Nanobody design against a Mucoromycota TUDOR domain protein

A loop lysine, met by aspartates from the starting nanobody, is the most distinctive residue of this site on the hypervirulence associated protein TUDOR domain-containing protein from Mucoromycota. Around it lie a proline- and glycine-rich loop and several exposed strands. All structures and binding effects here are computed, and none has been tested by experiment.

Target sequence, possibly one domain of the protein: MPVGKNDIKLGDRVEYHPIGGAPQLSTGVVEEILTETRAAGDTGVIVQASEEEPRIVIKNDNTGKASAYKLTNIEKKL

Starting nanobody: QVQLVESGGGLVQVGGSLRLSCVVSGSSFAYHDIGWYRQAPGKRREMVADISWRGRAEYAGSVKGRFTISRDNAKKTSYLQMNNVKPEDTGVYYCRLEAYENYWGQGTQVTVSS

Here is the predicted structure of the unmutated complex.
Amino acid sequence: MPVGKNDIKLGDRVEYHPIGGAPQLSTGVVEEILTETRAAGDTGVIVQASEEEPRIVIKNDNTGKASAYKLTNIEKKL
Amino acid sequence: QVQLVESGGGLVQVGGSLRLSCVVSGSSFAYHDIGWYRQAPGKRREMVADISWRGRAEYAGSVKGRFTISRDNAKKTSYLQMNNVKPEDTGVYYCRLEAYENYWGQGTQVTVSS
């Protein structure tokens, strides 16, 4: 099932592709949902986002590190 | 071990052009989204452009229409073509490889002179 912006909420657990073109999946927790350009996650790096192209900050369950991903990286909500 | 090396920075006049390169080793490059970011003194590192593994480009509003990101998967290289540069484009330019965590290069300085 495709994952839309309205399917994802803060605190949700998701299955996703950290490497977009690779088959490997990982799991993590949604920490931020950015629909405007601003600082993201623990890095504080300014990431471009919009309502049309949001960014989802996911904290990886195994590494504990957070990074901003596109909706297309998310496979499903857990 | 993943390594990213930026090059092509230097001094460029307002309105001029400059092409940056980022060579990546230690990864399958073609599977990854890759981006260009910049940092001016006293400011946060900010996205300039991103190109997905499928080749779709995205730009910060401040550079849209002036900068072009591209990738050459055979050379494991991303390029940032900077045209019509402005003083606010001055900063250290970093490439980023998206994976389980972000991998960054050491940066290349771009200085726009008036």

Numbering is sequential along each chain, with no antibody scheme applied. The lysine is target K70. Mutations are always in the nanobody, and each design is built on and compared with the best so far, called the incumbent.

Design 1. E98D/A99I alters CDR3, where E98 rests against target Y69, and A99 touches target I19 and hydrogen-bonds to Y69 through its backbone. The modelled interface deteriorates sharply. D98 turns to I19 and the G20 backbone, while I99 only grazes P18 and A68. Binder E101 loses its salt bridge to target K65, and binder Y59 and A60 their bonds to target Q48, suggesting that the whole nanobody shifts.

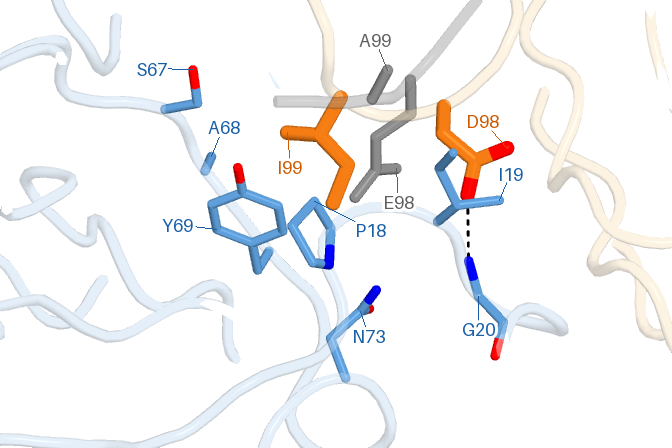
E98D/A99I near target P18, I19, G20 and Y69, with old side chains in gray, new ones in orange and target residues in blue. Only one of the repeated predictions is pictured each time, with dashes for its possible hydrogen bonds; the text counts only contacts that most of the models share.

Design 2. S52Q/E101Q replaces a CDR2 serine that just reaches target K70 and the CDR3 glutamate paired with target K65. Predicted binding is greatly reduced. Q52 now lies against K70, and Q101 stays on K65 without a salt bridge. Crowding near K70 or the missing charge could be responsible, and this pair cannot separate them.

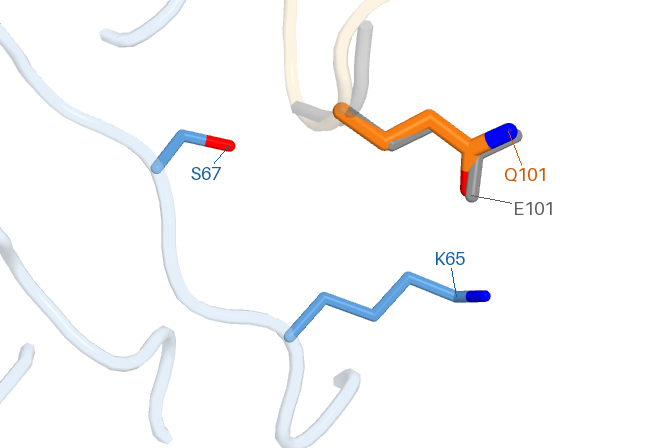
E101Q beside target K65 and S67.

Design 3. D33W/E98S changes the CDR1 aspartate that forms a salt bridge with target K70, along with the glutamate on target Y69. The calculation strongly disfavors the pair and finds no reliable binding mode. A bulky indole may fit poorly beside the lysine, and serine offers little surface to Y69.

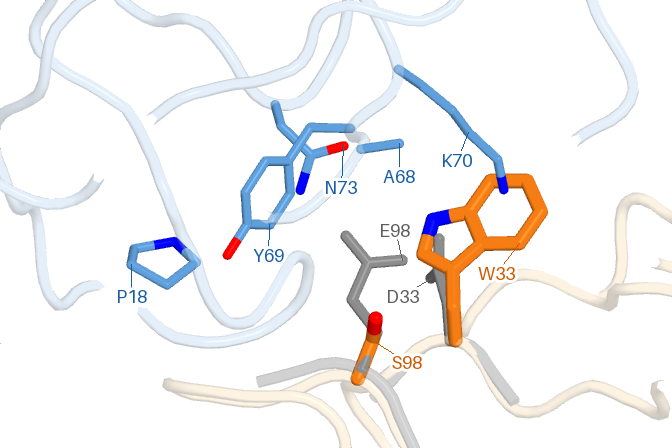
D33W/E98S overlaid on the earlier pose, near target Y69 and K70.

Design 4. D33R/E101W substitutes the acidic partners of target K70 and K65. The result is computed to be highly unfavorable, and the nanobody's position becomes uncertain. Arginine would bring a positive charge up to K70, so repulsion is plausible, though the tryptophan may contribute.

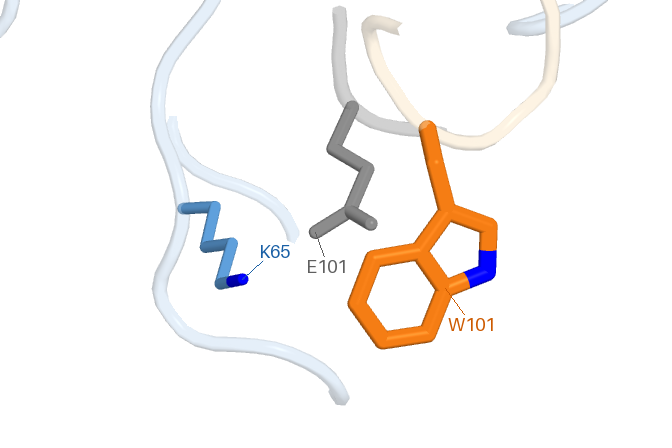
E101W overlaid on the earlier pose, beside target K65.

Design 5. R56H/E98V changes a CDR2 arginine with no consistent target contact and the glutamate lying on target Y69. The modelled interface improves, and this design becomes the incumbent. V98 keeps the Y69 contact, H56 brushes target E53, and binder R96 gains a hydrogen bond to the backbone of target A68. A compact nonpolar side chain probably suits the aromatic ring better than a carboxylate, although H56 may share the credit.

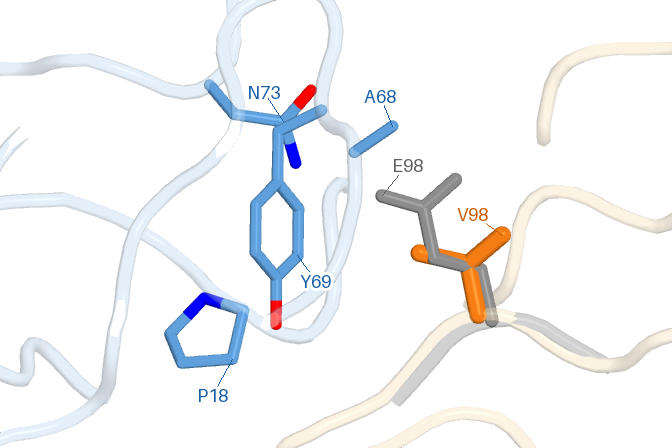
E98V among target P18, A68, Y69 and N73.

Design 6. F29L/S52N/Y100H combines a CDR1 position without steady target contact, the serine at the edge of target K70, and the CDR3 tyrosine covering target P18 and I19. Predicted binding drops steeply. The new residues have essentially the same contacts as the old, which leaves the loss unexplained.

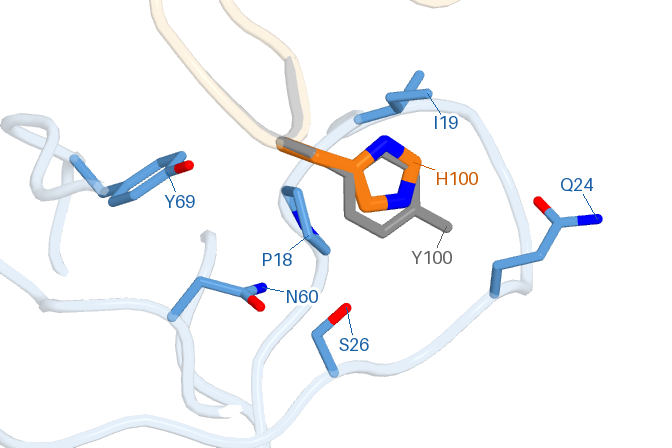
Y100H near target P18, I19 and S26.

Design 7. D33L/E101Q neutralizes the residues that pair with target K70 and K65. This is strongly disfavored by the calculation, which settles on no dependable pose. Leucine is close to aspartate in size, so polarity may matter at position 33, but the simultaneous change at 101 clouds that reading.

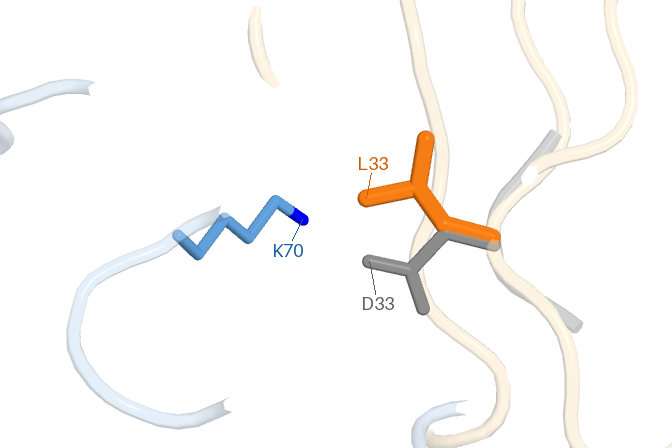
D33L overlaid on the earlier pose, beside target K70.

Design 8. Y31F/W53T acts on the target's glycine-rich loop. Binder Y31 lies over G21 and A22 with a main-chain hydrogen bond to G21, while binder W53 covers G20 and G21 and bonds to the G20 backbone. The modelled interface deteriorates severely. F31 keeps its bond but leaves A22, T53 reaches only G21, and binder A99 comes off target I19. Glycines expose their backbone to a flat ring, so the missing indole is a likely cause.

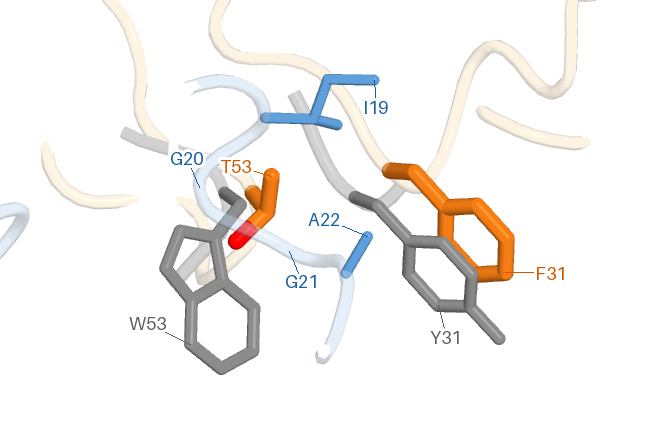
Y31F/W53T along target I19, G20, G21 and A22.

Design 9. Y59F/Y100V replaces the CDR2 tyrosine whose backbone bonds to target Q48 and the CDR3 tyrosine on target P18 and I19. Predicted binding is reduced. F59 only skims Q48, and V100 trades I19 for N60 and T63 while keeping P18. Binder N102 picks up a bond to target S67, but R96 loses its bond to target A68, and the rearrangement apparently costs more than it returns.

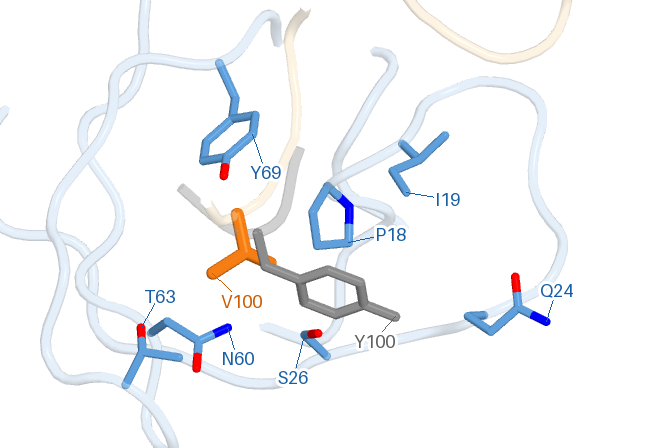
Y100V near target P18, I19, N60 and T63.

Design 10. H32N/A99L changes residues in CDR1 and CDR3 that both touch target I19. It is computed to be very unfavorable, with no trustworthy placement of the nanobody. Together with A99I in design 1, this hints that position 99 has little room, though neither mutation is tested alone.

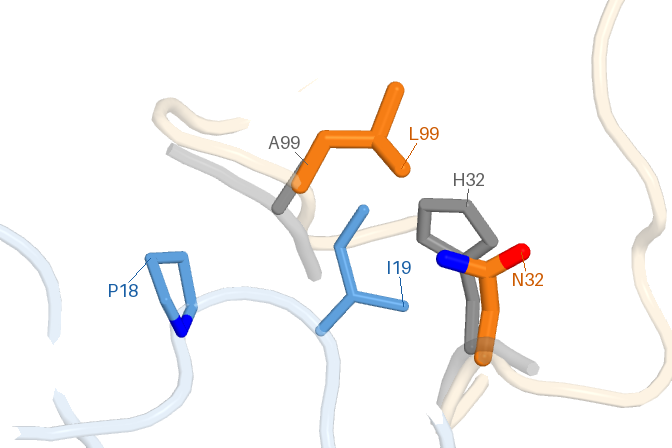
H32N/A99L near target P18 and I19.

Design 11. D50F/S52N/V98Q alters a CDR2 aspartate that forms a salt bridge with target K70, the nearby serine that grazes it, and the valine on target Y69. The calculation disfavors this by a wide margin. F50 lies against K70, N52 has no steady contact, and Q98 stays on Y69 while bonding to the A68 backbone. Binder R96 loses its own bond to A68, and E101 its packing against target K65. Added bulk beside K70 and polarity beside Y69 are both plausible costs.

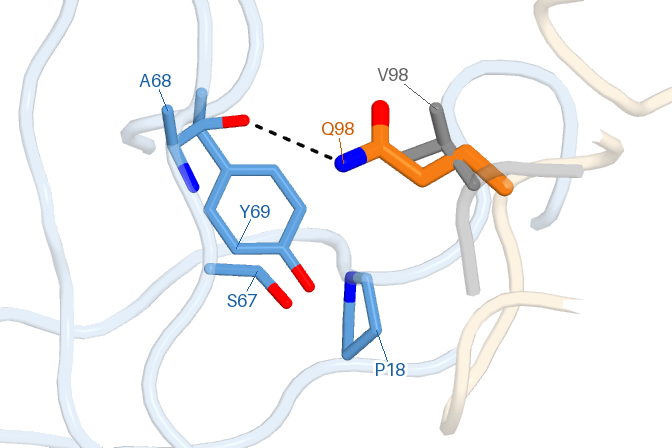
V98Q among target P18, S67, A68 and Y69.

Design 12. S52T/Y59F makes conservative changes to the serine near target K70 and the tyrosine whose backbone bonds to target Q48. The modelled interface deteriorates. F59 retains the bond, T52 packs against K70, and binder N102 bonds to target S67. The salt bridges reshuffle: binder D33 releases K70, E58 takes it up, and D50 pairs with target R55. Even an extra methyl group may disturb this charged cluster, although Y59F is also present in design 9.

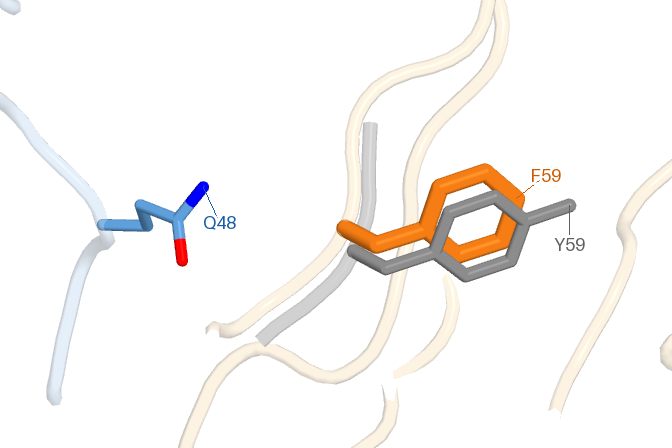
Y59F beside target Q48.

Design 13. Y31K/Y100N exchanges the tyrosine on target G21 and A22 and the one on target P18 and I19. The calculation disfavors the pair. K31 preserves the old contacts, whereas N100 holds only P18. Binder R96 loses its bond to target A68, and E101 no longer packs on target K65, so the trouble more likely lies in CDR3.

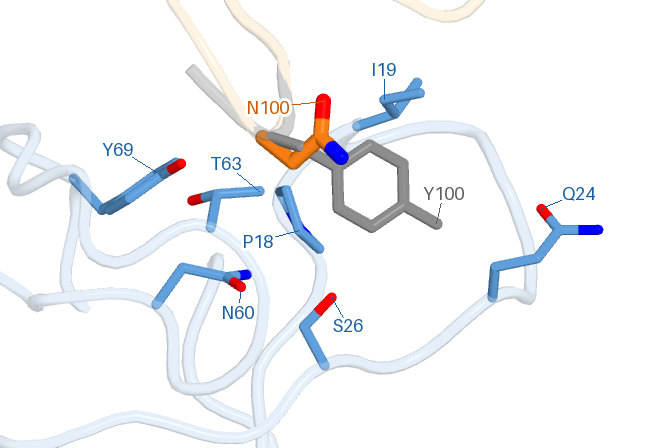
Y100N near target P18, I19, N60 and T63.

Design 14. R96L/E101Q removes opposite charges from CDR3, where R96 bonds to the backbone of target A68 and E101 pairs with target K65. Predicted binding is improved, making this the incumbent. L96 has no steady target contact, and Q101 still lies on K65. Binder Y100 adds contact with target S26 and a backbone bond to T63, and N102 bonds to target S67, while D33 and D50 lose their salt bridges to target K70. CDR3 seems to settle into a better position. The lost K65 salt bridge alone is thus unlikely to explain designs 2 and 7.

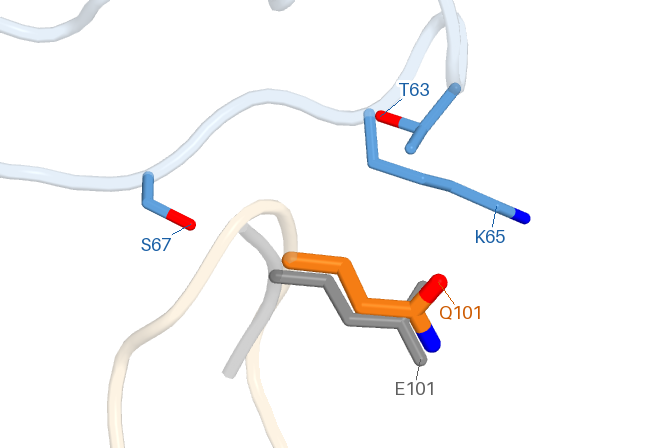
E101Q near target T63, K65 and S67.

Design 15. D33K/S52E changes residues that now make only glancing contact with target K70. The outcome is computed to be strongly unfavorable, and no convincing complex emerges. Even with no salt bridge to lose, lysine at 33 may repel K70, and glutamate may be too large for position 52.

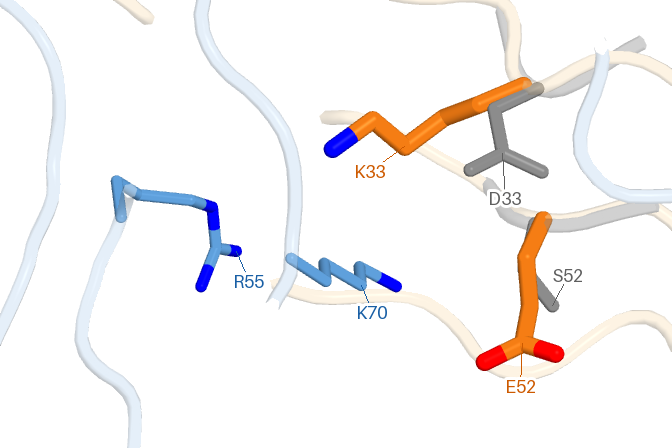
D33K/S52E overlaid on the earlier pose, near target R55 and K70.

Design 16. E58Y/Y59H/N102F involves E58, which pairs with target R55 close to the like-charged target E53; Y59, bonded through its backbone to target Q48; and N102, bonded to target S67. Predicted binding is much reduced, with no well-defined pose. Aromatic rings at 58 and 102 probably cannot replace the polar interactions, but the blame cannot be divided.

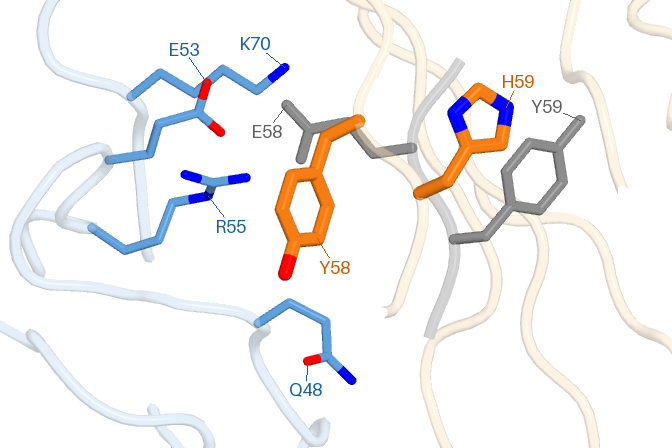
E58Y/Y59H near target Q48, E53, R55 and K70.

Design 17. H32R/S52W enlarges the histidine on target I19 and the serine bordering target K70. The calculation heavily disfavors it and cannot place the nanobody with confidence. Crowding is a reasonable guess, since every larger residue tried at 52 accompanies a loss.

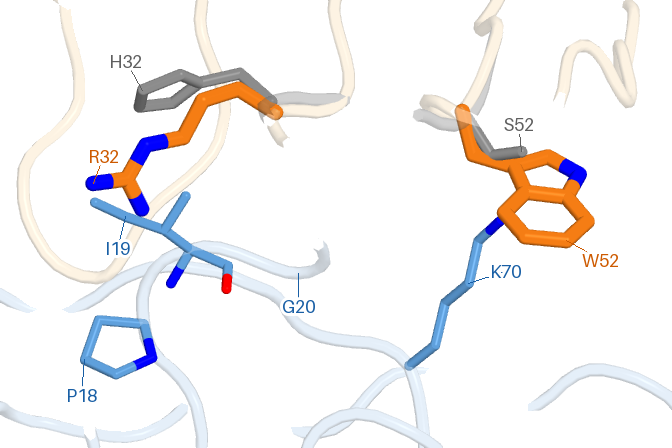
H32R/S52W overlaid on the earlier pose, near target I19, G20 and K70.

Design 18. V98E/Y100R puts charges in place of the valine on target Y69 and the tyrosine that touches target P18, I19 and S26 and bonds through its backbone to T63. The modelled interface deteriorates drastically, leaving no reliable pose. Glutamate reverses a mutation from design 5 and may be poorly accommodated against Y69, though the arginine could also matter.

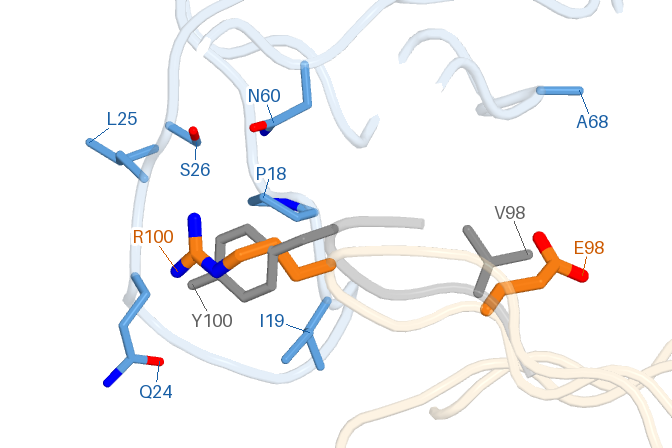
V98E/Y100R overlaid on the earlier pose, near target P18, I19, S26 and A68.

Design 19. Y31Q/A99S/Y100R changes the tyrosine on target G21 and A22, the alanine on target I19, and the tyrosine spanning target P18, I19, S26 and T63. This is favored by the calculation, and all three mutations are kept. Q31 preserves the old contacts, S99 leaves I19 and bonds through its backbone to target Y69, and R100 retains P18 and the backbone bond to T63. Binder N102 adds a backbone bond to target S67. Better main-chain pairing along CDR3 may explain the gain, which no single mutation can claim. The tolerance of R100 here points to V98E as the likelier problem in design 18.

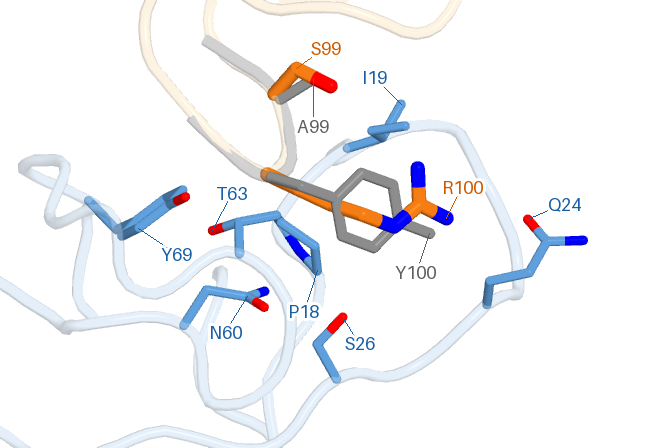
A99S/Y100R near target P18, I19, T63 and Y69.

The best design overall is design 19, which carries Y31Q/R56H/R96L/E98V/A99S/Y100R/E101Q. Its interface is modelled with confidence, and its predicted binding is greatly improved over the start.

Final nanobody: QVQLVESGGGLVQVGGSLRLSCVVSGSSFAQHDIGWYRQAPGKRREMVADISWRGHAEYAGSVKGRFTISRDNAKKTSYLQMNNVKPEDTGVYYCLLVSRQNYWGQGTQVTVSS

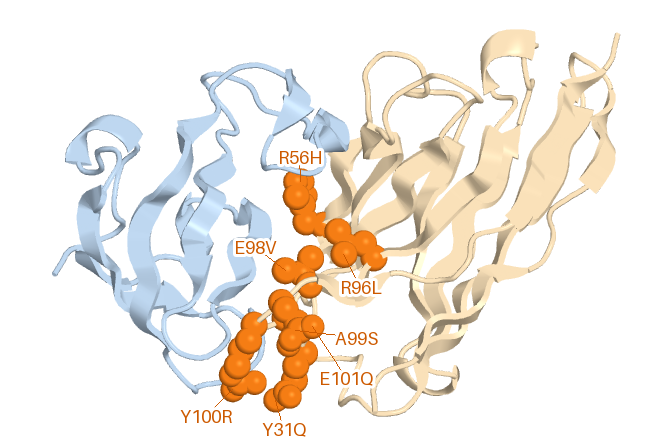
The whole final complex, with the target in pale blue, the nanobody in pale orange and side chains that differ from the start as orange spheres.

The predictions favor a binder that combines backbone hydrogen bonds with close packing, although side-chain preferences are inferred from combined mutations. Framework residues Y37 and R44 to M47, never varied, hold the target strand from G44 to I46. On the glycine-rich loop, the favored designs keep H32 against target I19 and the broad ring of W53 over G20 and G21. Position 31 bonds through its main chain and accepts glutamine as well as tyrosine.

In CDR3, the predictions favor a compact nonpolar residue at 98 against target Y69, a small one at 99, and a long or large one at 100 that covers target P18 while its backbone reaches T63. Neutral L96 and Q101 work as a pair, with N102 bonding to target S67. In CDR2, E58 remains paired with target R55, and Y59 bonded to target Q48.

Salt bridges to target K65 and K70 are dispensable in the models, yet the surroundings of K70 appear sensitive, and the favored designs all retain D33, D50 and S52. The calculations argue against bulky, nonpolar or positive residues at 33, enlargement at 52, large aliphatic residues at 99, a return to polar or acidic residues at 98, and loss of the ring at 53.